# Reading mutations in a minibinder against capsule biosynthesis phosphatase

This site on capsule biosynthesis phosphatase mixes acidic and basic side chains with nonpolar groups and exposed loop backbone. A binder that covers such a surface displaces water from polar atoms and must offer enough in return. The candidate here is a helical minibinder of 83 residues.

Target sequence: MTNELHTNTDMAGGSALLDDALIDGDGTLVVDIDGTLCPIKGKEESYADLVPYSDMVEKLRAYQAKGFNILLFTARNMNTHKGNLGRINKFTAPVLIEWLAKWDIPYDELMFGKPWPQKKGFYIDDRTIRPREFLELNLDEIEALLERDRLLEHSK

Starting binder: RTVFEKLVDWIQELLADGTLSRAERIKKLKRYVKRAKQFIDQTKKALKQTKSPDKRATYKAQIKVVEDYLAELQARLAEVEAQ

Predicted starting complex, target first:
Amino acid sequence: MTNELHTNTDMAGGSALLDDALIDGDGTLVVDIDGTLCPIKGKEESYADLVPYSDMVEKLRAYQAKGFNILLFTARNMNTHKGNLGRINKFTAPVLIEWLAKWDIPYDELMFGKPWPQKKGFYIDDRTIRPREFLELNLDEIEALLERDRLLEHSK
Amino acid sequence: RTVFEKLVDWIQELLADGTLSRAERIKKLKRYVKRAKQFIDQTKKALKQTKSPDKRATYKAQIKVVEDYLAELQARLAEVEAQ
């Protein structure tokens, strides 16, 4: 009827040792790749040969160590394959995954199919910052920046 | 390992590798000339953007190291191509 659990001693025996080094995790960083973790590829370059931005990777690793979940979300080759995720899976994903492993880029999840806004477009979102802001600001400053843009509706 | 450390290790491995054919050696040398140039350019831009004395000193040292390897890569490429 009821199974005895033998795991209770493991949990009780180990938990008192840990300090507050891990931040109580409560967030995901959704991070672009091209133009953010590495340069935008030039016409005569291959994606496999791109060198990642050392400072961006280093800061992303520090945030992962704080307990943030890292989700890489890229529009890579969406224009090339006209949004065909099957072709992205076959032709784009293997090159990117190998490159991420080669450079030991920190991430927990990888997602393709981000809409490409074309040459004249851009993303608008209240939960986003620019790559330079991520590099230059600490977490408190980032939170203040995001709060600045929130709309507060009058009620009551 | 940092991006700098990985790049330097791979350049050192390429320069020491005696087992490559001429064609494969030229291909790899050209590849790492491009990668070294990318790293130098990126690091010079980062240097202009940062005010931390420790980070600035690190970037300057890294630029110097990779510039020296870039010169060595270019000299080896010219030597192999001069056949």
């Amino acid at each position: 009827m009821t199974n005895e659990l033998h795991t209770n001693t493991d949990m009780a025996g180990g938990s008192a040792l840990l300090d507050d080094a891990l931040i109580d995790g409560d967030g995901t960083l959704v991070v672009d790749i091209d133009g953010t973790l590495c340069p935008i590829k030039g016409k005569e370059e291959s994606y496999a040969d791109l060198v990642p931005y050392s400072d961006m990777v280093e800061k992303l690793r520090a945030y992962q160590a704080k307990g943030f979940n890292i989700l890489l979300f890229t529009a890579r080759n969406m224009n090339t394959h006209k949004g065909n995720l099957g072709r992205i899976n076959k032709f784009t994903a293997p090159v990117l995954i190998e490159w991420l492993a080669k450079w030991d880029i920190p991430y927990d999840e990888l997602m393709f199919g981000k809409p490409w806004p074309q040459k004249k477009g851009f993303y608008i979102d209240d939960r986003t910052i620019r790559p330079r802001e991520f590099l230059e600001l600490n977490l408190d400053e980032i939170e203040a920046l995001l709060e600045r843009d929130r709309l507060l509706e009058h009620s009551k | 390992r940092t991006v700098f450390e990985k790049l330097v290790d791979w350049i050192q491995e390429l320069l020491a590798d005696g087992t490559l054919s001429r064609a494969e050696r030229i291909k790899k040398l050209k590849r790492y000339v491009k990668r070294a140039k990318q790293f130098i350019d990126q690091t010079k831009k980062a240097l202009k953007q940062t005010k931390s004395p420790d980070k600035r000193a690190t970037y300057k040292a890294q630029i110097k190291v990779v510039e020296d390897y870039l010169a060595e890569l270019q000299a080896r490429l010219a030597e192999v191509e001069a056949q």

None of these binders has been made or assayed; all structures and binding effects are predictions. Each variant is built from, and compared with, the best design so far, called the template. Mutations always refer to the binder.

## p.Leu7Tyr

Is the binder predicted to bind worse than the template after p.Leu7Tyr?

Result: Yes, worse. Neither design has a reliable placement on the target, so contacts cannot explain the difference. The starting binder remains the template.

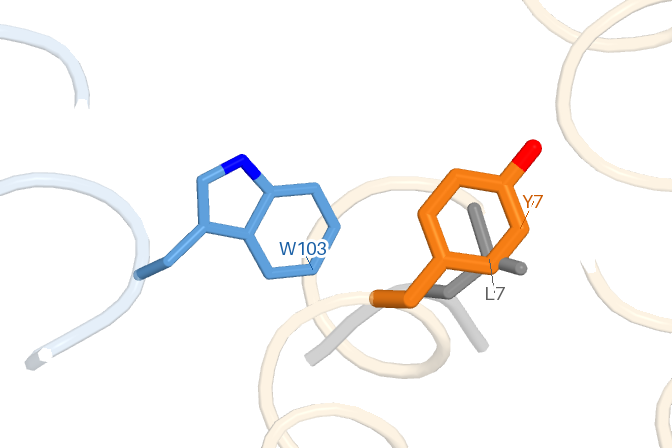
p.Leu7Tyr near target Trp103, with the old side chain gray, the new one orange and target residues blue. Only one of the repeated predictions is pictured each time, with dashes for its possible hydrogen bonds; the text goes by what most predictions agree on, which may be fewer bonds.

## p.Gln38Arg

Does predicted binding go down after p.Gln38Arg?

Result: Yes, it goes down. A neutral amide in helix 2 becomes a longer, charged side chain, but both placements are too uncertain to supply a reason.

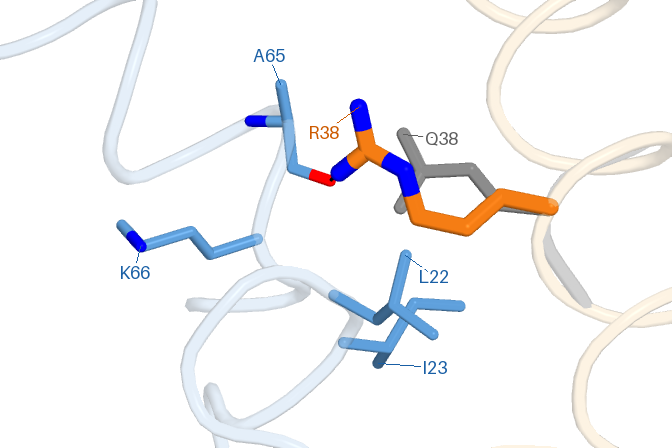
p.Gln38Arg with target Leu22, Ile23, Ala65 and Lys66, the old binder overlaid on the new pose.

## p.Tyr59Lys

Is modelled binding enhanced by p.Tyr59Lys?

Result: Yes, greatly. The binder now takes a definite position, with its Lys59, in helix 3, forming a salt bridge to target Asp55. This charge pair plausibly anchors it. The variant becomes the template.

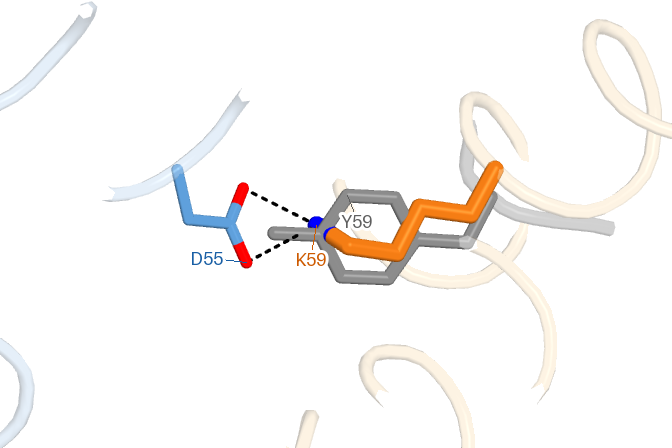
p.Tyr59Lys with target Asp55.

## p.Val3Phe

What consequence does p.Val3Phe have for predicted binding?

Result: It becomes much weaker. Binder Val3, in helix 1, nestles among target Pro52, Ser54, Val57 and Trp103. With phenylalanine no reliable placement remains, suggesting that the ring is too large for this niche.

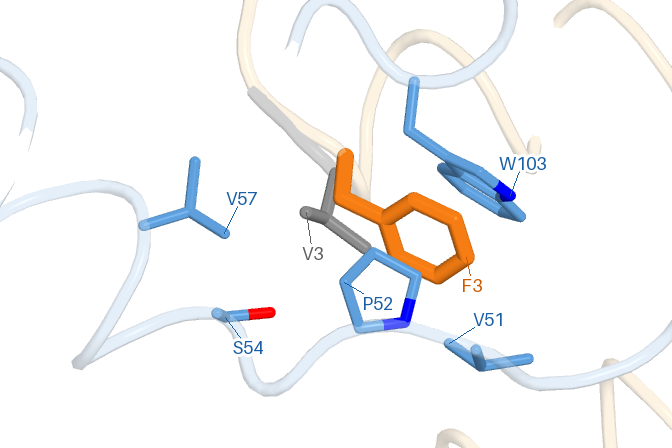
p.Val3Phe overlaid on the template's pose, with target Val51, Pro52, Ser54, Val57 and Trp103.

## p.Arg1Gln

Is p.Arg1Gln expected to let the binder engage the target more strongly?

Result: No, about as strongly. The binder's terminal arginine only grazes target Arg61, and glutamine grazes target Arg61 and Asp104. Neither seems to contribute much, and the template stays.

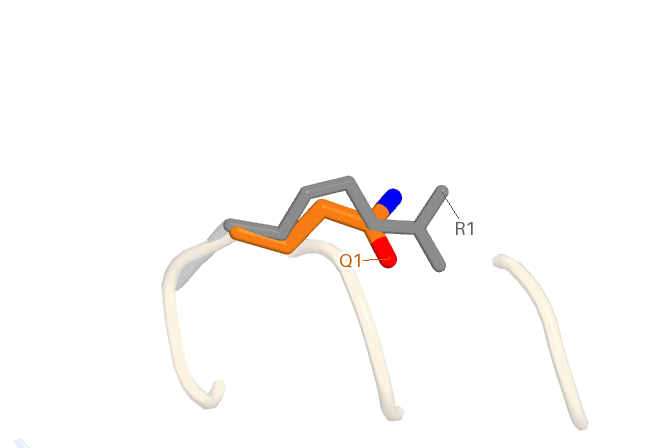
p.Arg1Gln, with no target residue near enough to draw.

## p.Gln49Asn

Does p.Gln49Asn make this a worse binder in the model?

Result: No, it binds about the same. The shorter amide in helix 2 stops resting against target Arg132 but keeps a hydrogen bond to it, so that packing appears dispensable. The template is unchanged.

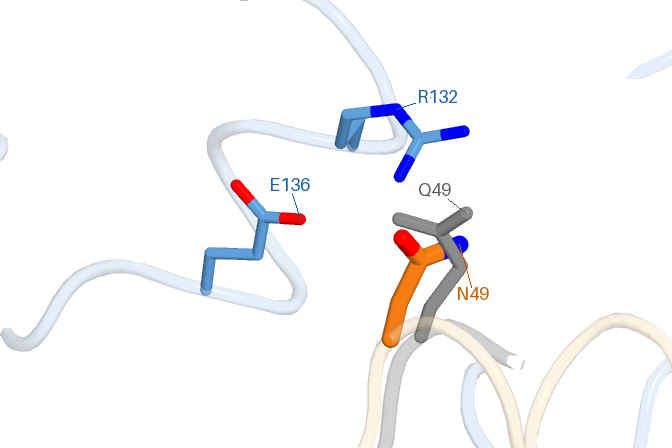
p.Gln49Asn with target Arg132 and Glu136.

## p.Gln42Trp

After p.Gln42Trp, does computed binding fall?

Result: Yes, sharply. Binder Gln42, in helix 2, hydrogen-bonds to the backbone of target Val51 and lies against target Tyr53. Tryptophan leaves the placement uncertain, probably because its rigid bulk cannot reproduce the amide's fit.

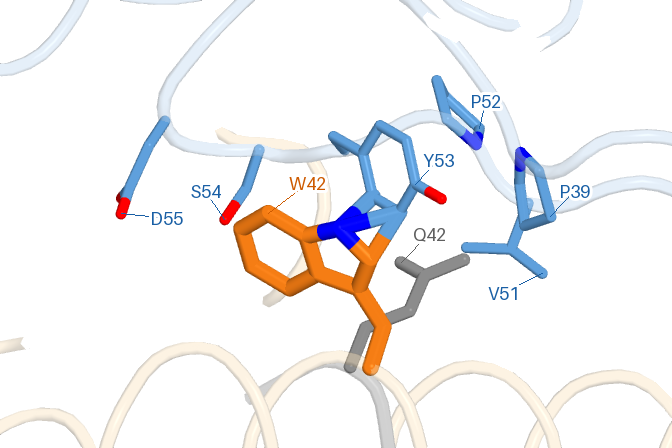
p.Gln42Trp with target Pro39 and Val51 through Asp55.

## p.Arg31Tyr

Does p.Arg31Tyr enhance predicted binding?

Result: No, it diminishes it. This helix 2 position still contacts target Asp49 but trades its salt bridge there for a hydrogen bond to target Lys102. Among other shifts, binder Arg35 exchanges its own bridge to target Asp49 for a backbone hydrogen bond. The ring may fit awkwardly and disturb its neighbors.

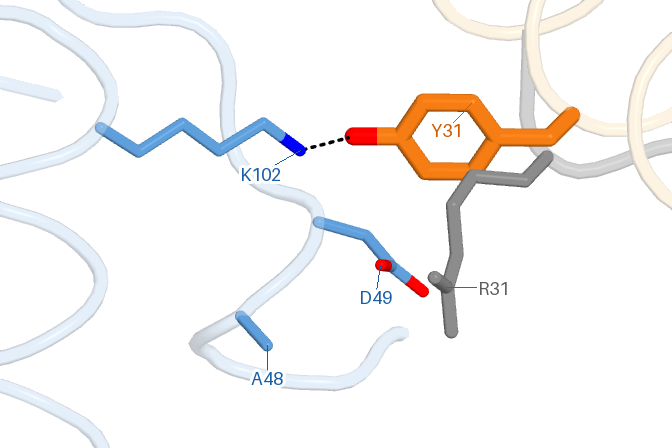
p.Arg31Tyr with target Ala48, Asp49 and Lys102.

## p.Arg31Ala

What does p.Arg31Ala do to modelled binding?

Result: Essentially nothing. Alanine gives up the salt bridge and only brushes target Asp49. The bridge therefore seems optional, and tyrosine's penalty more likely comes from what it adds than from what it removes. The template keeps Arg31.

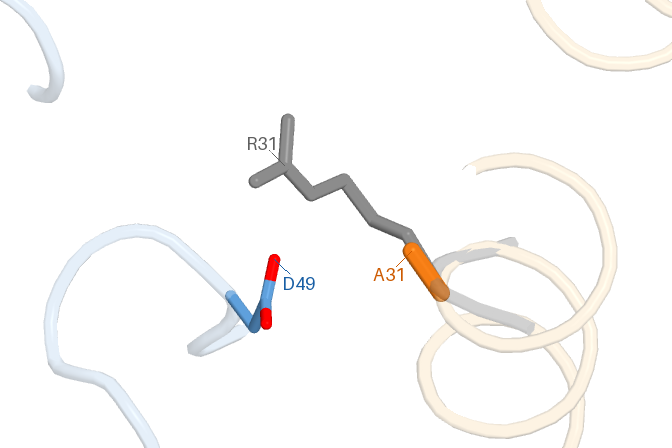
p.Arg31Ala with target Asp49.

## p.Arg1Met + p.Gln49Arg

Is p.Arg1Met + p.Gln49Arg predicted to make the binder engage more strongly?

Result: Yes, more strongly. Binder Met1 skims target Arg61, as arginine does, and also target Asp104. Binder Arg49 still lies against target Arg132 but replaces a hydrogen bond with neighboring positive charges. These contacts do not explain the gain, and neither mutation can be credited alone. Both enter the template.

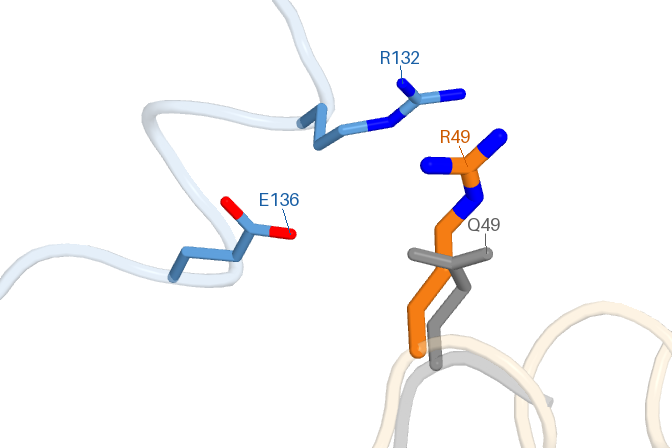
p.Gln49Arg with target Arg132 and Glu136.

## p.Arg31Glu + p.Arg35Glu

Is predicted binding worse than the template's after p.Arg31Glu + p.Arg35Glu?

Result: Yes, far worse. Both helix 2 arginines form salt bridges with target Asp49, whereas the variant has no dependable placement. Two carboxylates facing that aspartate probably repel it, though their separate effects are unknown.

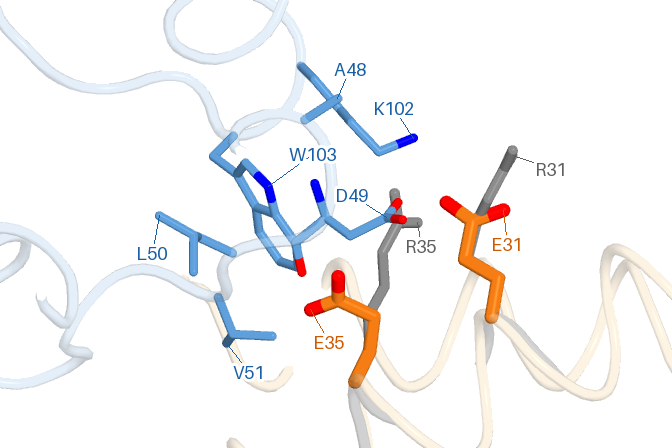
p.Arg31Glu + p.Arg35Glu overlaid on the template's pose, with target Ala48 through Val51, Lys102 and Trp103.

## p.Gln42Ile

Does expected binding drop after p.Gln42Ile?

Result: Yes, it drops. Isoleucine makes nonpolar contact with target Pro39, Val51 and Tyr53 but cannot keep glutamine's hydrogen bond to the Val51 backbone. Binder Gln38 also loses its bond to the backbone of target Asp49. Extra packing apparently fails to repay these polar losses.

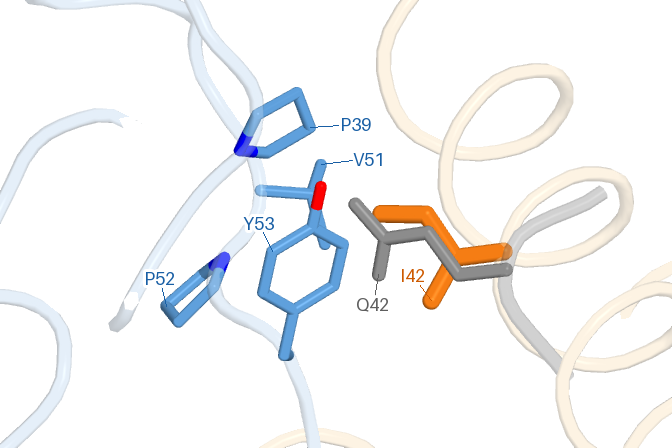
p.Gln42Ile with target Pro39, Val51, Pro52 and Tyr53.

## p.Trp10Arg + p.Arg49Gln

Is computed binding enhanced by p.Trp10Arg + p.Arg49Gln?

Result: No, it is greatly diminished. In the template, Trp10 of helix 1 rests on target Lys102 and Trp103, and binder Arg49 on target Arg132; the variant finds no settled position. Earlier templates dock with Gln49, so suspicion falls on replacing an aromatic ring with a cation beside a lysine, although that change is not isolated.

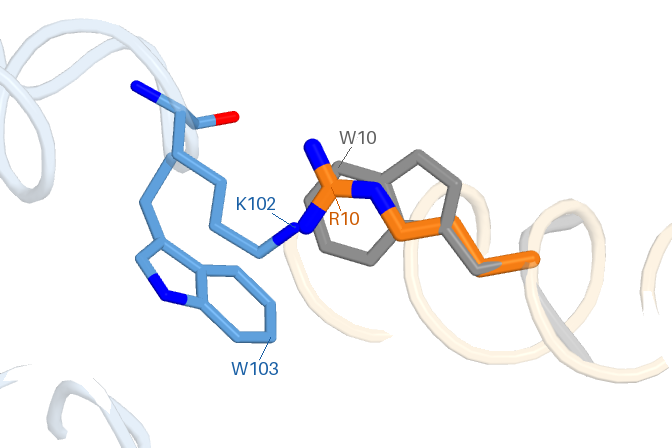
p.Trp10Arg overlaid on the template's pose, with target Lys102 and Trp103.

## p.Arg35Met

How does p.Arg35Met affect predicted binding?

Result: Binding becomes stronger. Methionine gives up arginine's salt bridge to target Asp49 and hydrogen bond to the target Ala48 backbone. It keeps contact with target Val51, which binder Phe39 now joins. It also removes a positive charge near target Lys102, although binder Arg31 now approaches that lysine. Better nonpolar cover of the valine may outweigh the lost bonds. This variant becomes the template.

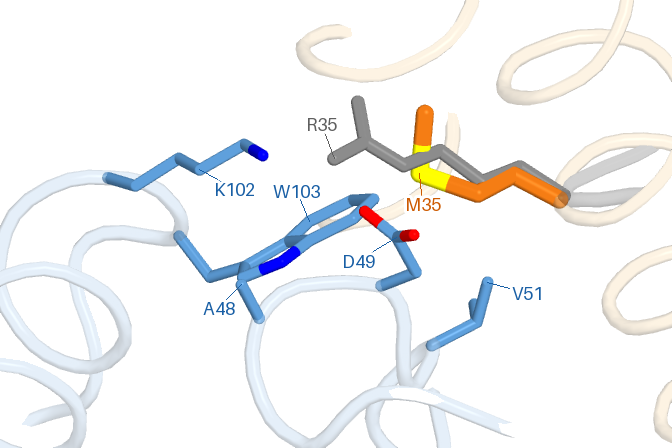
p.Arg35Met with target Ala48, Asp49, Val51, Lys102 and Trp103.

## p.Trp10Arg + p.Gln42Ile

Does p.Trp10Arg + p.Gln42Ile let the modelled binder engage more strongly?

Result: No, far less strongly. Binder position 10 keeps contact with target Lys102 but loses target Trp103. Binder Ile42 again adds packing at the expense of hydrogen bonds to the target backbone. Alone, on the previous template, p.Gln42Ile costs less, which suggests that losing the tryptophan adds to the damage.

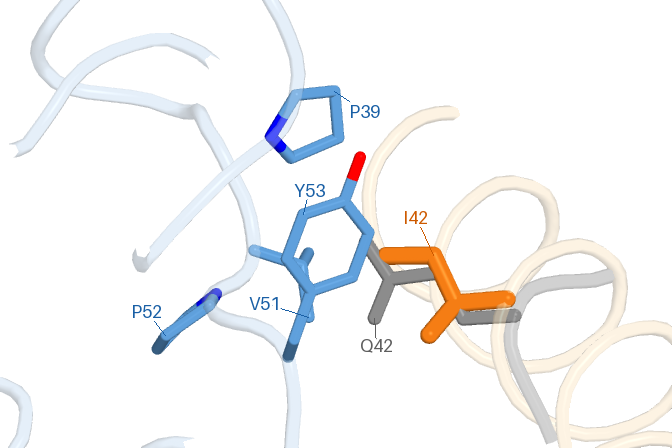
p.Gln42Ile with target Pro39, Val51, Pro52 and Tyr53.

## p.Gln38Leu + p.Lys59Tyr

Is the binder expected to bind worse after p.Gln38Leu + p.Lys59Tyr?

Result: Yes, much worse. Leucine still touches target Val51 but lacks glutamine's hydrogen bonds to the backbone of target Asp49 and Val51. Tyrosine scarcely reaches target Asp55, lysine's salt-bridge partner. Binder Arg49 pairs with that aspartate instead, apparently without making up the loss. Either mutation, or both, could be responsible.

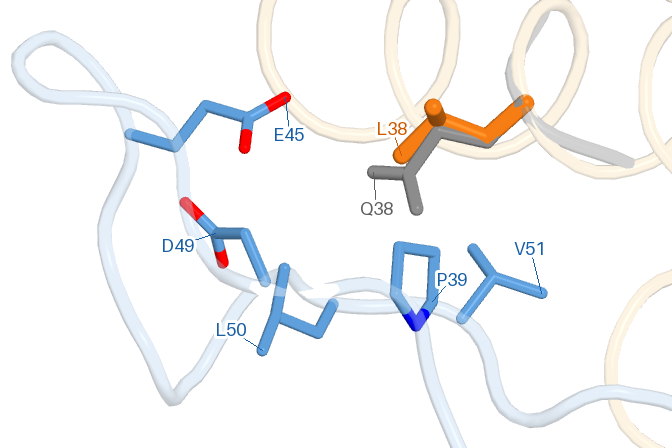
p.Gln38Leu with target Pro39, Glu45, Asp49, Leu50 and Val51.

## p.Phe39Gln + p.Lys59Ile

Does predicted binding decline after p.Phe39Gln + p.Lys59Ile?

Result: Yes, steeply. In helix 2, phenylalanine's packing against target Val51 dwindles to a glancing contact. Binder Ile59 finds no lasting partner, and binder Arg49 again takes over target Asp55. The two effects cannot be separated, but the outcome fits an important role for binder Lys59.

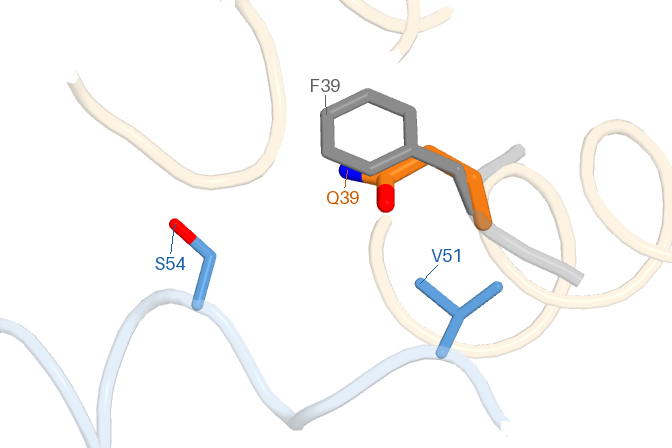
p.Phe39Gln with target Val51 and Ser54.

## What the target wants from a binder

The best design overall carries p.Arg1Met + p.Arg35Met + p.Gln49Arg + p.Tyr59Lys. It has a confidently modelled interface and is predicted to bind far better than the start.

Final sequence: MTVFEKLVDWIQELLADGTLSRAERIKKLKRYVKMAKQFIDQTKKALKRTKSPDKRATKKAQIKVVEDYLAELQARLAEVEAQ

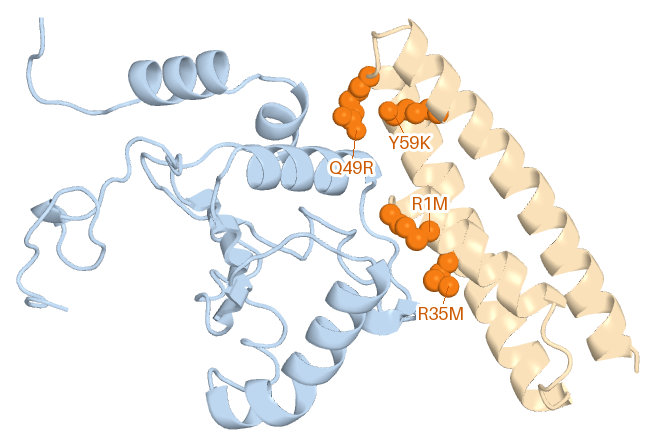
The final complex, with the target pale blue, the binder pale orange and side chains that differ from the start as orange spheres.

The predictions favor a lysine at binder position 59, opposite target Asp55. Along helix 2, they favor glutamines at 38 and 42 to hydrogen-bond with the target's loop backbone, and nonpolar Met35 and Phe39 to cover target Val51. In helix 1, they favor a compact Val3 and an aromatic Trp10, which join binder Lys6 and Leu7 around target Trp103. The evidence for binder Trp10 and Phe39 comes only from paired mutations.

Binder positions 1 and 49 are more forgiving, though methionine and arginine together are preferred, and position 31 tolerates alanine. The predictions disfavor bulky rings at binder positions 3, 31 and 42, nonpolar replacements for the two backbone-binding glutamines, arginine in place of Trp10, and a pair of acidic side chains facing target Asp49.